A minibinder against the small subunit of phosphomevalonate dehydratase

A tyrosine on a helix of the halobacterial phosphomevalonate dehydratase small subunit offers a partner both an aromatic ring and a hydrogen bond. It belongs to a site otherwise made largely of threonines, aliphatic side chains and acidic loops, which is the target of an 82-residue minibinder. All structures and binding effects described here are computed, and none is measured.

Target sequence: MSSESSDSAAEGAIDAEPITEGQGRGEVLRSDVPISFYGAVEPDTGEFIEDGHPLEGENIAGKVLVFPRGKGSTVGSYVLYGLANNDCAPAAIVNEETETIVATGAILGEIPCLDSPDADLETLEDGERVAVDADAGTIRRV

Starting binder: GRLILIEAPSGKAEDMLEALKEAEDELSEEGIEIVYKIIRAFEKGEEEFAGKAKIISNSKKFIAFKFPDGDDTVTFTIRKNN

The two are predicted to dock like this:
């Protein structure tokens, strides 16, 4: 494929490893520190409530949630599942590394999830609108 | 329901069975046998499993499945490390 009809936006796409399936798009909400979903996120609303966390006061519903990894209790998997059941889950998750807690929650909640992106997470800036394609393993600006 | 999350050194059946040992105290004997059979089925290249268990994810890094064990439904997730 020598030249495409003006879709050079593919040159800005970030490749990543699929953890789940599906597609989601939304504004980037990035944390540079790990997230413990149990205790940090209100499952009924998607509000981030952990005192002192960089995301405190934000709402994750419909966002492309970007963070290095999950931590904490395995109950965090059920928090992610509950968010999906309450229609306030992230539109997608992008990690540096996905632990079994986040993986299980994303699987149960059918939340598109990628990890190991080919670029530093910092290249995904807060408020940018991106599309995550977990079937293809890509993240791109839209 | 219960969540059981383990990590195996690889996706080889022998490594996943070794990792299963860390979760055996969270399962009945019947539950252990179900997980054993699922891991053996994956070793044979089978991506579907007839019986009490349902495979809910099978990706490069994770296998996840559900099965009844006692009064609960267990969601069992194995991270396959490299």

At the start, binder G1 and L3 meet the tyrosine, target Y78. Binder L5 and T77 lie against the threonine-rich helical surface, and binder I56 and S57 against target I107. Binder F62 sits among target I19, T98, E99, T100 and A103, while binder K61 and R79 form salt bridges with target D115 and E97, respectively. Each variant is made from the best design so far, the incumbent, and compared with it.

The R2L/K60L/F62L variant is predicted to interact far more weakly than the starting design. In the incumbent, strand residue R2 grazes target Y78, loop residue K60 rests on target E17, and F62 reaches from the third strand to both I19 and A103 of the target. The variant cannot be placed reliably, so its new contacts are unknown and no single leucine can be blamed.

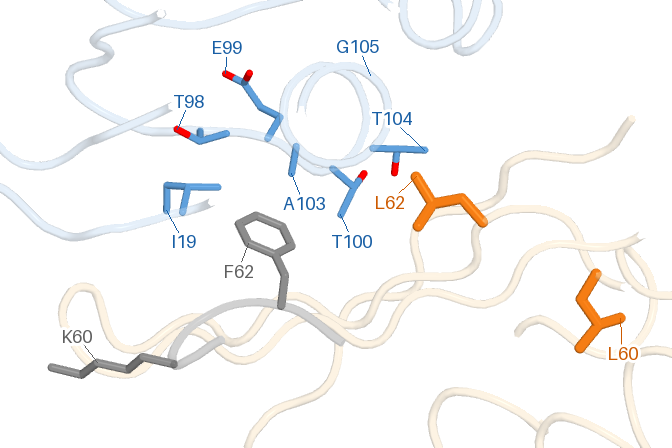
F62L and K60L, laid onto the earlier pose near target I19, T100 and A103, with old side chains gray, new ones orange and target residues blue. Here and below, any dashes link polar atoms that lie close in one sampled model; a bond that most other predictions lack is treated as absent in the text.

G1Y/S57V/T77H is computed to be strongly unfavorable. It alters G1, whose backbone hydrogen bonds to target Y78, S57, which touches target I107, and T77, which hydrogen bonds to target T104. All three replacements are larger and may crowd the interface, but no dependable complex emerges to show this.

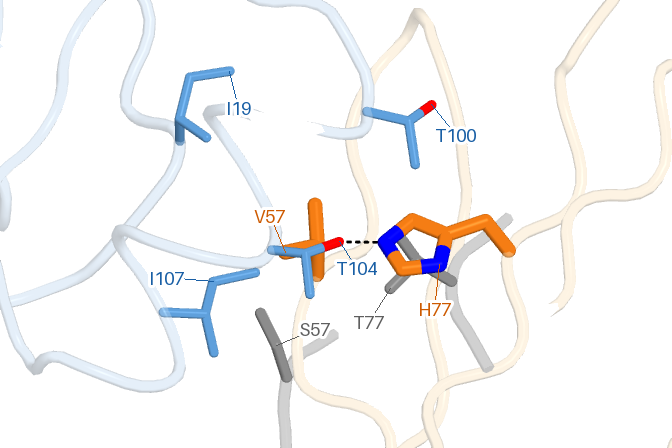
T77H and S57V beside target I19, T100, T104 and I107.

For the binder carrying F62V, modelled association is heavily disfavored. Valine keeps the contact with target I19 but no longer reaches T98, E99, T100 or A103. New contacts elsewhere, including a salt bridge from binder R79 to target D115, do not compensate. A short hydrophobic side chain apparently cannot span the space that the ring fills.

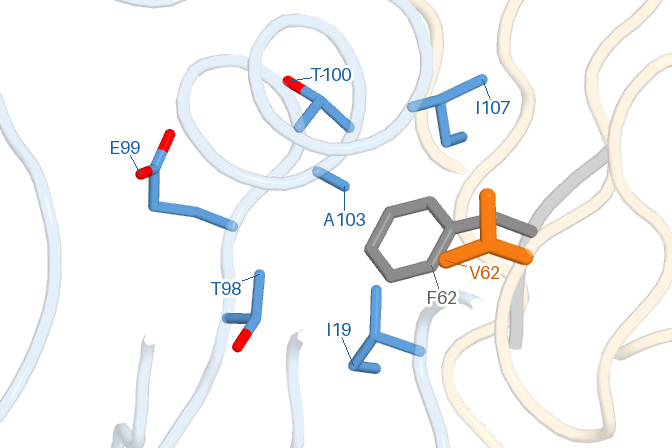
F62V among target I19, T98, E99, T100 and A103.

With E43A/F49Y/K52E in place, the binder is expected to bind better, and this variant becomes the incumbent. Position 43 lies in the second helix and positions 49 and 52 in a loop, and none makes a lasting target contact before or after. Elsewhere, binder E7 gains packing against target T100 and a hydrogen bond to its backbone. The benefit seems indirect and cannot be assigned to one substitution.

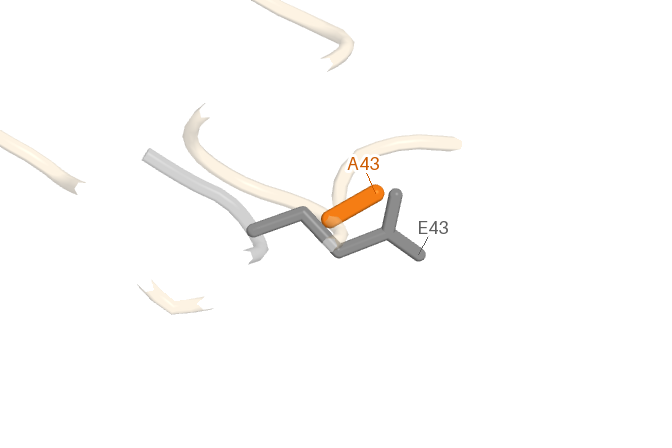
E43A, with the old binder laid onto the new pose and no target residue close enough to draw.

The K61R substitution greatly decreases predicted affinity. Arginine in this loop preserves the salt bridge to target D115 but loses lysine's hydrogen bond to target S116. Binder E7 also loses its hydrogen bond to target T100, and binder S59 its contact with target I19, although binder K60 gains a salt bridge with target E17. Charge alone seems insufficient, perhaps because the broad guanidinium group fits less well than a compact amine.

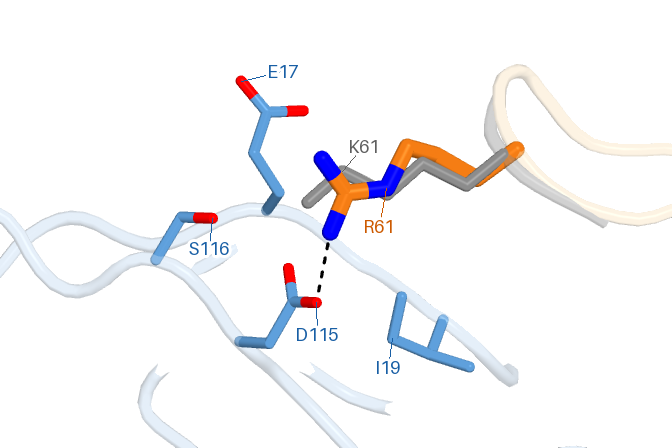
K61R beside target E17, I19, D115 and S116.

The modelled interaction of the T75V variant gains strength over the incumbent, and the substitution is carried forward. On the fourth strand, threonine only brushes target T104 and L108, whereas valine settles against L108. Exchanging a hydroxyl for a methyl plausibly suits this leucine neighbor without adding bulk. The first strand also adjusts: binder L3 and L5 gain backbone hydrogen bonds to target Y78 as G1 loses its own, L3 trades target T104 for Y81, and L5 leaves target T100.

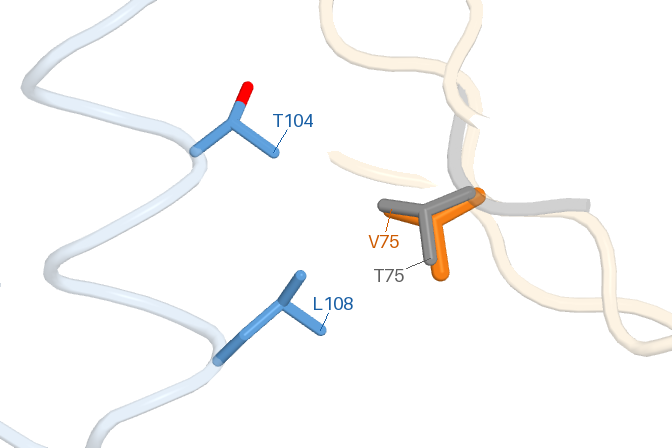
T75V beside target T104 and L108.

E7M/V75W is predicted to be unfavorable. In the incumbent, E7 on the first strand hydrogen bonds to target T74, S77 and T104. Methionine touches all three but bonds to none. Tryptophan extends position 75 from target L108 to I107, while binder I56 loses its contact with I107. The lost hydrogen bonds, the displaced packing or both may outweigh the added nonpolar contact.

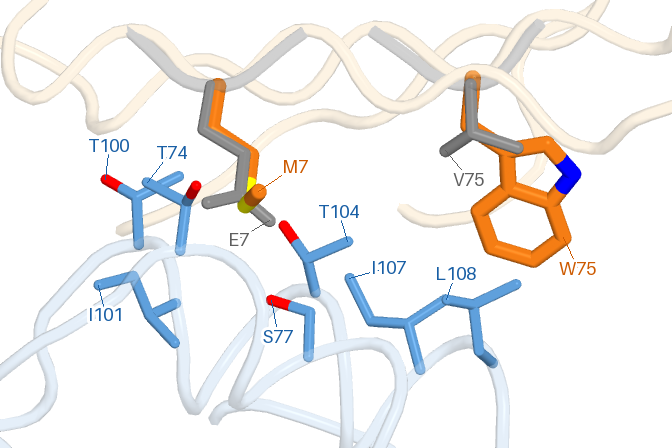
E7M and V75W with target T74, S77, T104, I107 and L108.

For the binder carrying K37E, computed association is about on par with the incumbent, which stays. Neither lysine nor glutamate at this position in the second helix holds a contact with the target, which probably explains why reversing the charge matters so little.

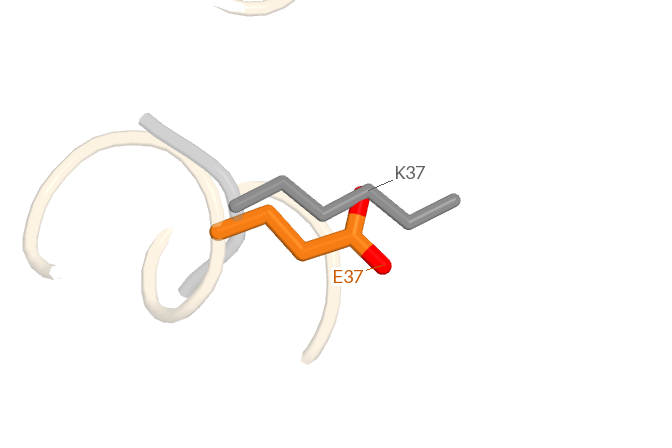
K37E, with no target residue near enough to be shown.

With K60Y/F62H/V75W in place, the binder is expected to bind far worse. The substitutions affect the contact of K60 with target E17, the seat of F62 between target I19 and A103, and the contact of V75 with target L108. No trustworthy arrangement is found for the variant. A more polar ring at 62 is a reasonable suspect, though its effect is not isolated.

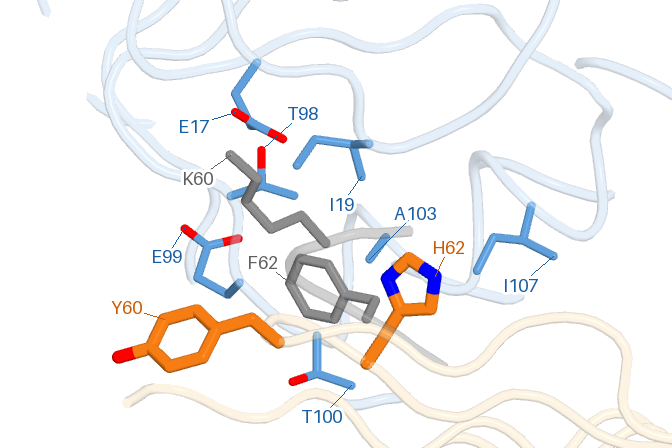
F62H and K60Y, laid onto the earlier pose near target E17, I19, T100 and A103.

On its own, F62Q sharply decreases predicted affinity. The phenyl ring contacts target I19, A103 and the stretch from T98 to T100, whereas the glutamine variant has no well-defined position on the target. A flexible amide presumably cannot replace that broad nonpolar surface, and it is costly to bury without hydrogen-bond partners.

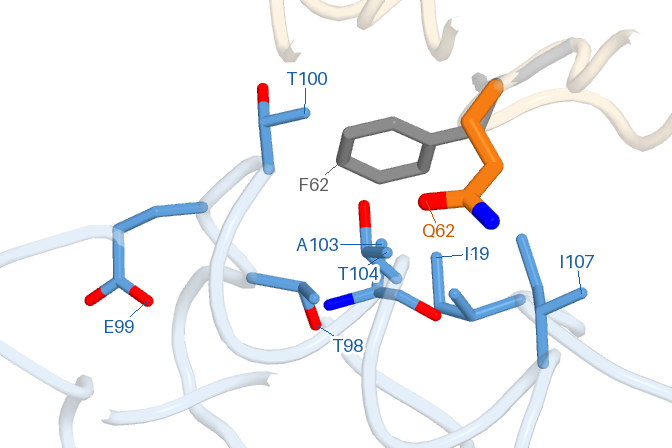
F62Q, laid onto the earlier pose among target I19, T98, E99, T100 and A103.

The K37E/R79K variant makes a stronger predicted interaction than the incumbent and replaces it. Position 37 still holds no target contact. On the fourth strand, lysine gives up arginine's packing against target E97, keeps the salt bridge and adds a hydrogen bond to the backbone of target T98. Since K37E alone makes little difference, R79K probably supplies the gain, with one amine serving both partners.

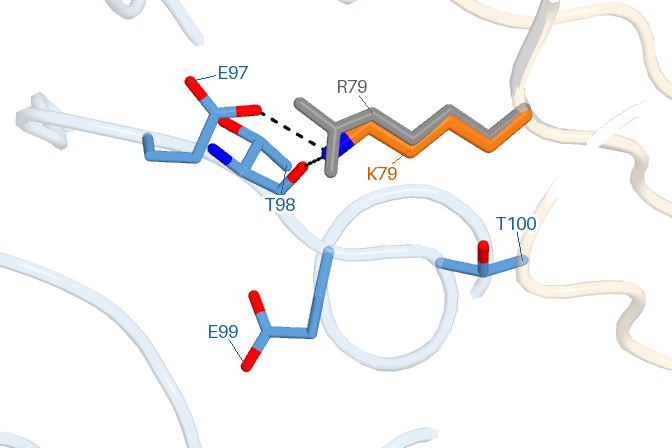
R79K beside target E97, T98, E99 and T100.

L3R is computed to be unfavorable. Leucine on the first strand lies against target Y78 and Y81. Arginine keeps the backbone hydrogen bond to Y78 and the contact with Y81, and it adds a hydrogen bond to Y81 and a contact with target L108. However, it loses the packing against Y78, and binder L5 loses L108. The new polar bond apparently does not repay this nonpolar contact.

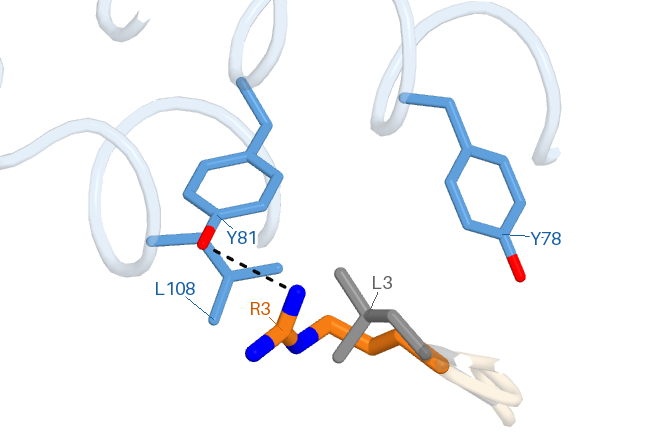
L3R with target Y78, Y81 and L108.

For the binder carrying L5N/T77H, modelled association is strongly disfavored. In the incumbent, L5 covers target T74, Y78, T104 and L108, while T77 touches target T100 and hydrogen bonds to T104. The variant yields no credible complex. Either a polar amide at 5 or a bulky ring at 77 could disturb the fit of these strands against the helices.

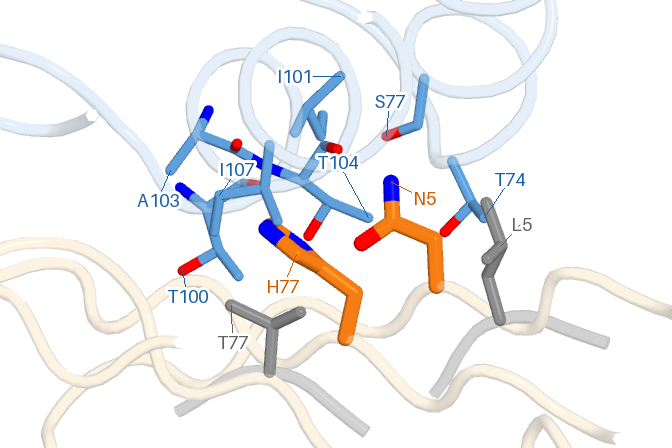
L5N and T77H, laid onto the earlier pose near target T74, S77, T100 and T104.

With I4W/F62S in place, the binder is expected to bind much worse. I4, on the first strand, has only a glancing contact with target Y78, whereas F62 is well seated between target I19 and A103. The variant's placement is too uncertain to give contacts. Loss of the ring is the likelier cause, given the single substitutions at 62, but tryptophan may contribute.

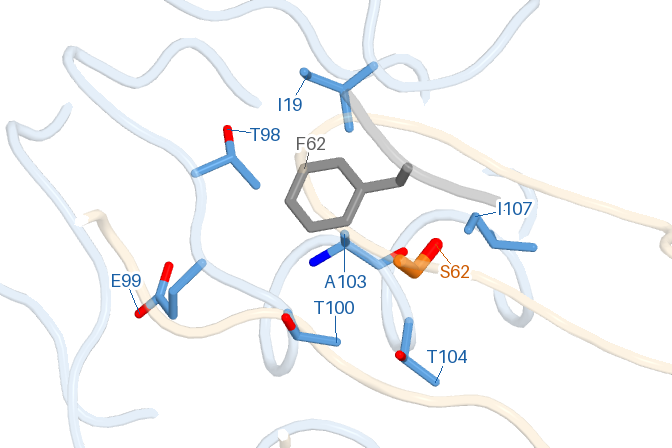
F62S, laid onto the earlier pose among target I19, T98, E99, T100 and A103.

The L3M/F62I change greatly decreases computed affinity. Isoleucine retains target I19 and A103 but misses T98, E99 and T100. Methionine, like arginine at 3, keeps the backbone hydrogen bond while trading packing against target Y78 for L108, which binder L5 loses. Binder A8 also loses a backbone hydrogen bond to target T100. Both substitutions repeat earlier unfavorable patterns, and their shares cannot be separated.

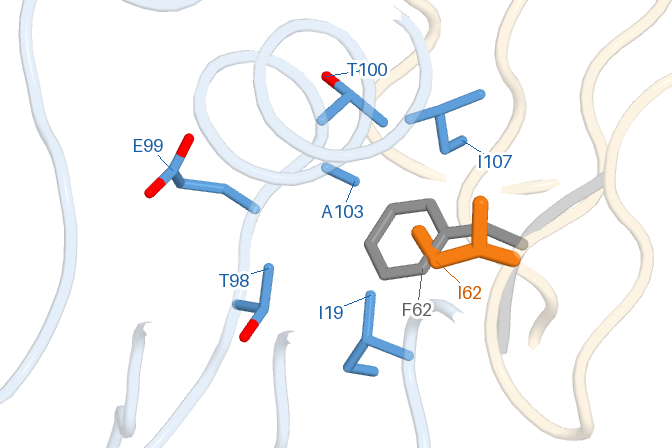
F62I among target I19, T98, E99, T100 and A103.

The predicted interaction of the L5F/K79Q variant is far weaker than the incumbent's. Phenylalanine keeps leucine's contacts and adds target S77, but nearby binder E7 loses packing against target T104, and binder A8 its bond to target T100. Glutamine forfeits both the salt bridge to target E97 and the hydrogen bond to target T98. The missing charge, crowding by the ring or both may be responsible.

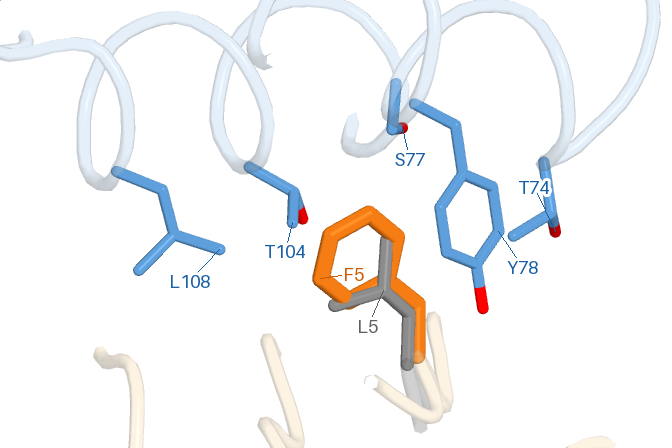
L5F with target T74, S77, Y78, T104 and L108.

The best design overall carries K37E/E43A/F49Y/K52E/T75V/R79K. It is predicted to bind far better than the starting binder, and its interface is modelled with confidence.

Final binder: GRLILIEAPSGKAEDMLEALKEAEDELSEEGIEIVYEIIRAFAKGEEEYAGEAKIISNSKKFIAFKFPDGDDTVVFTIKKNN

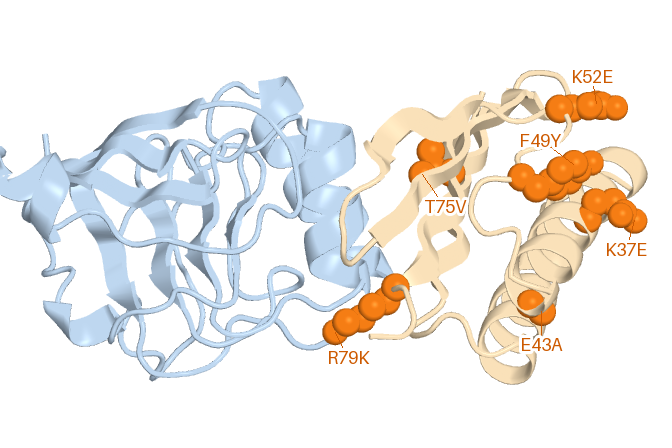
The whole final complex, with the target pale blue, the binder pale orange and side chains that differ from the start as orange spheres.

Against this target, the predictions most consistently favor phenylalanine at binder position 62, spanning target I19, T98 to T100 and A103. Every variant with a smaller or more polar residue there fares far worse. At the acidic loops they favor lysine over arginine, with binder K61 joining target D115 and S116, and binder K79 joining target E97 and the T98 backbone.

Along the target helices, the predictions favor moderate aliphatic side chains: leucines at binder positions 3 and 5 around target Y78, and valine at 75, although its contact with target L108 is not evident in the final model. Binder E7 and T77 supply hydrogen bonds to the hydroxyl-rich surface around target T104. The evidence for positions 5, 7 and 77 comes only from combined substitutions. The changes to avoid are those that remove the phenyl ring, give up these polar bonds, or add bulk that gains one contact at a neighbor's expense.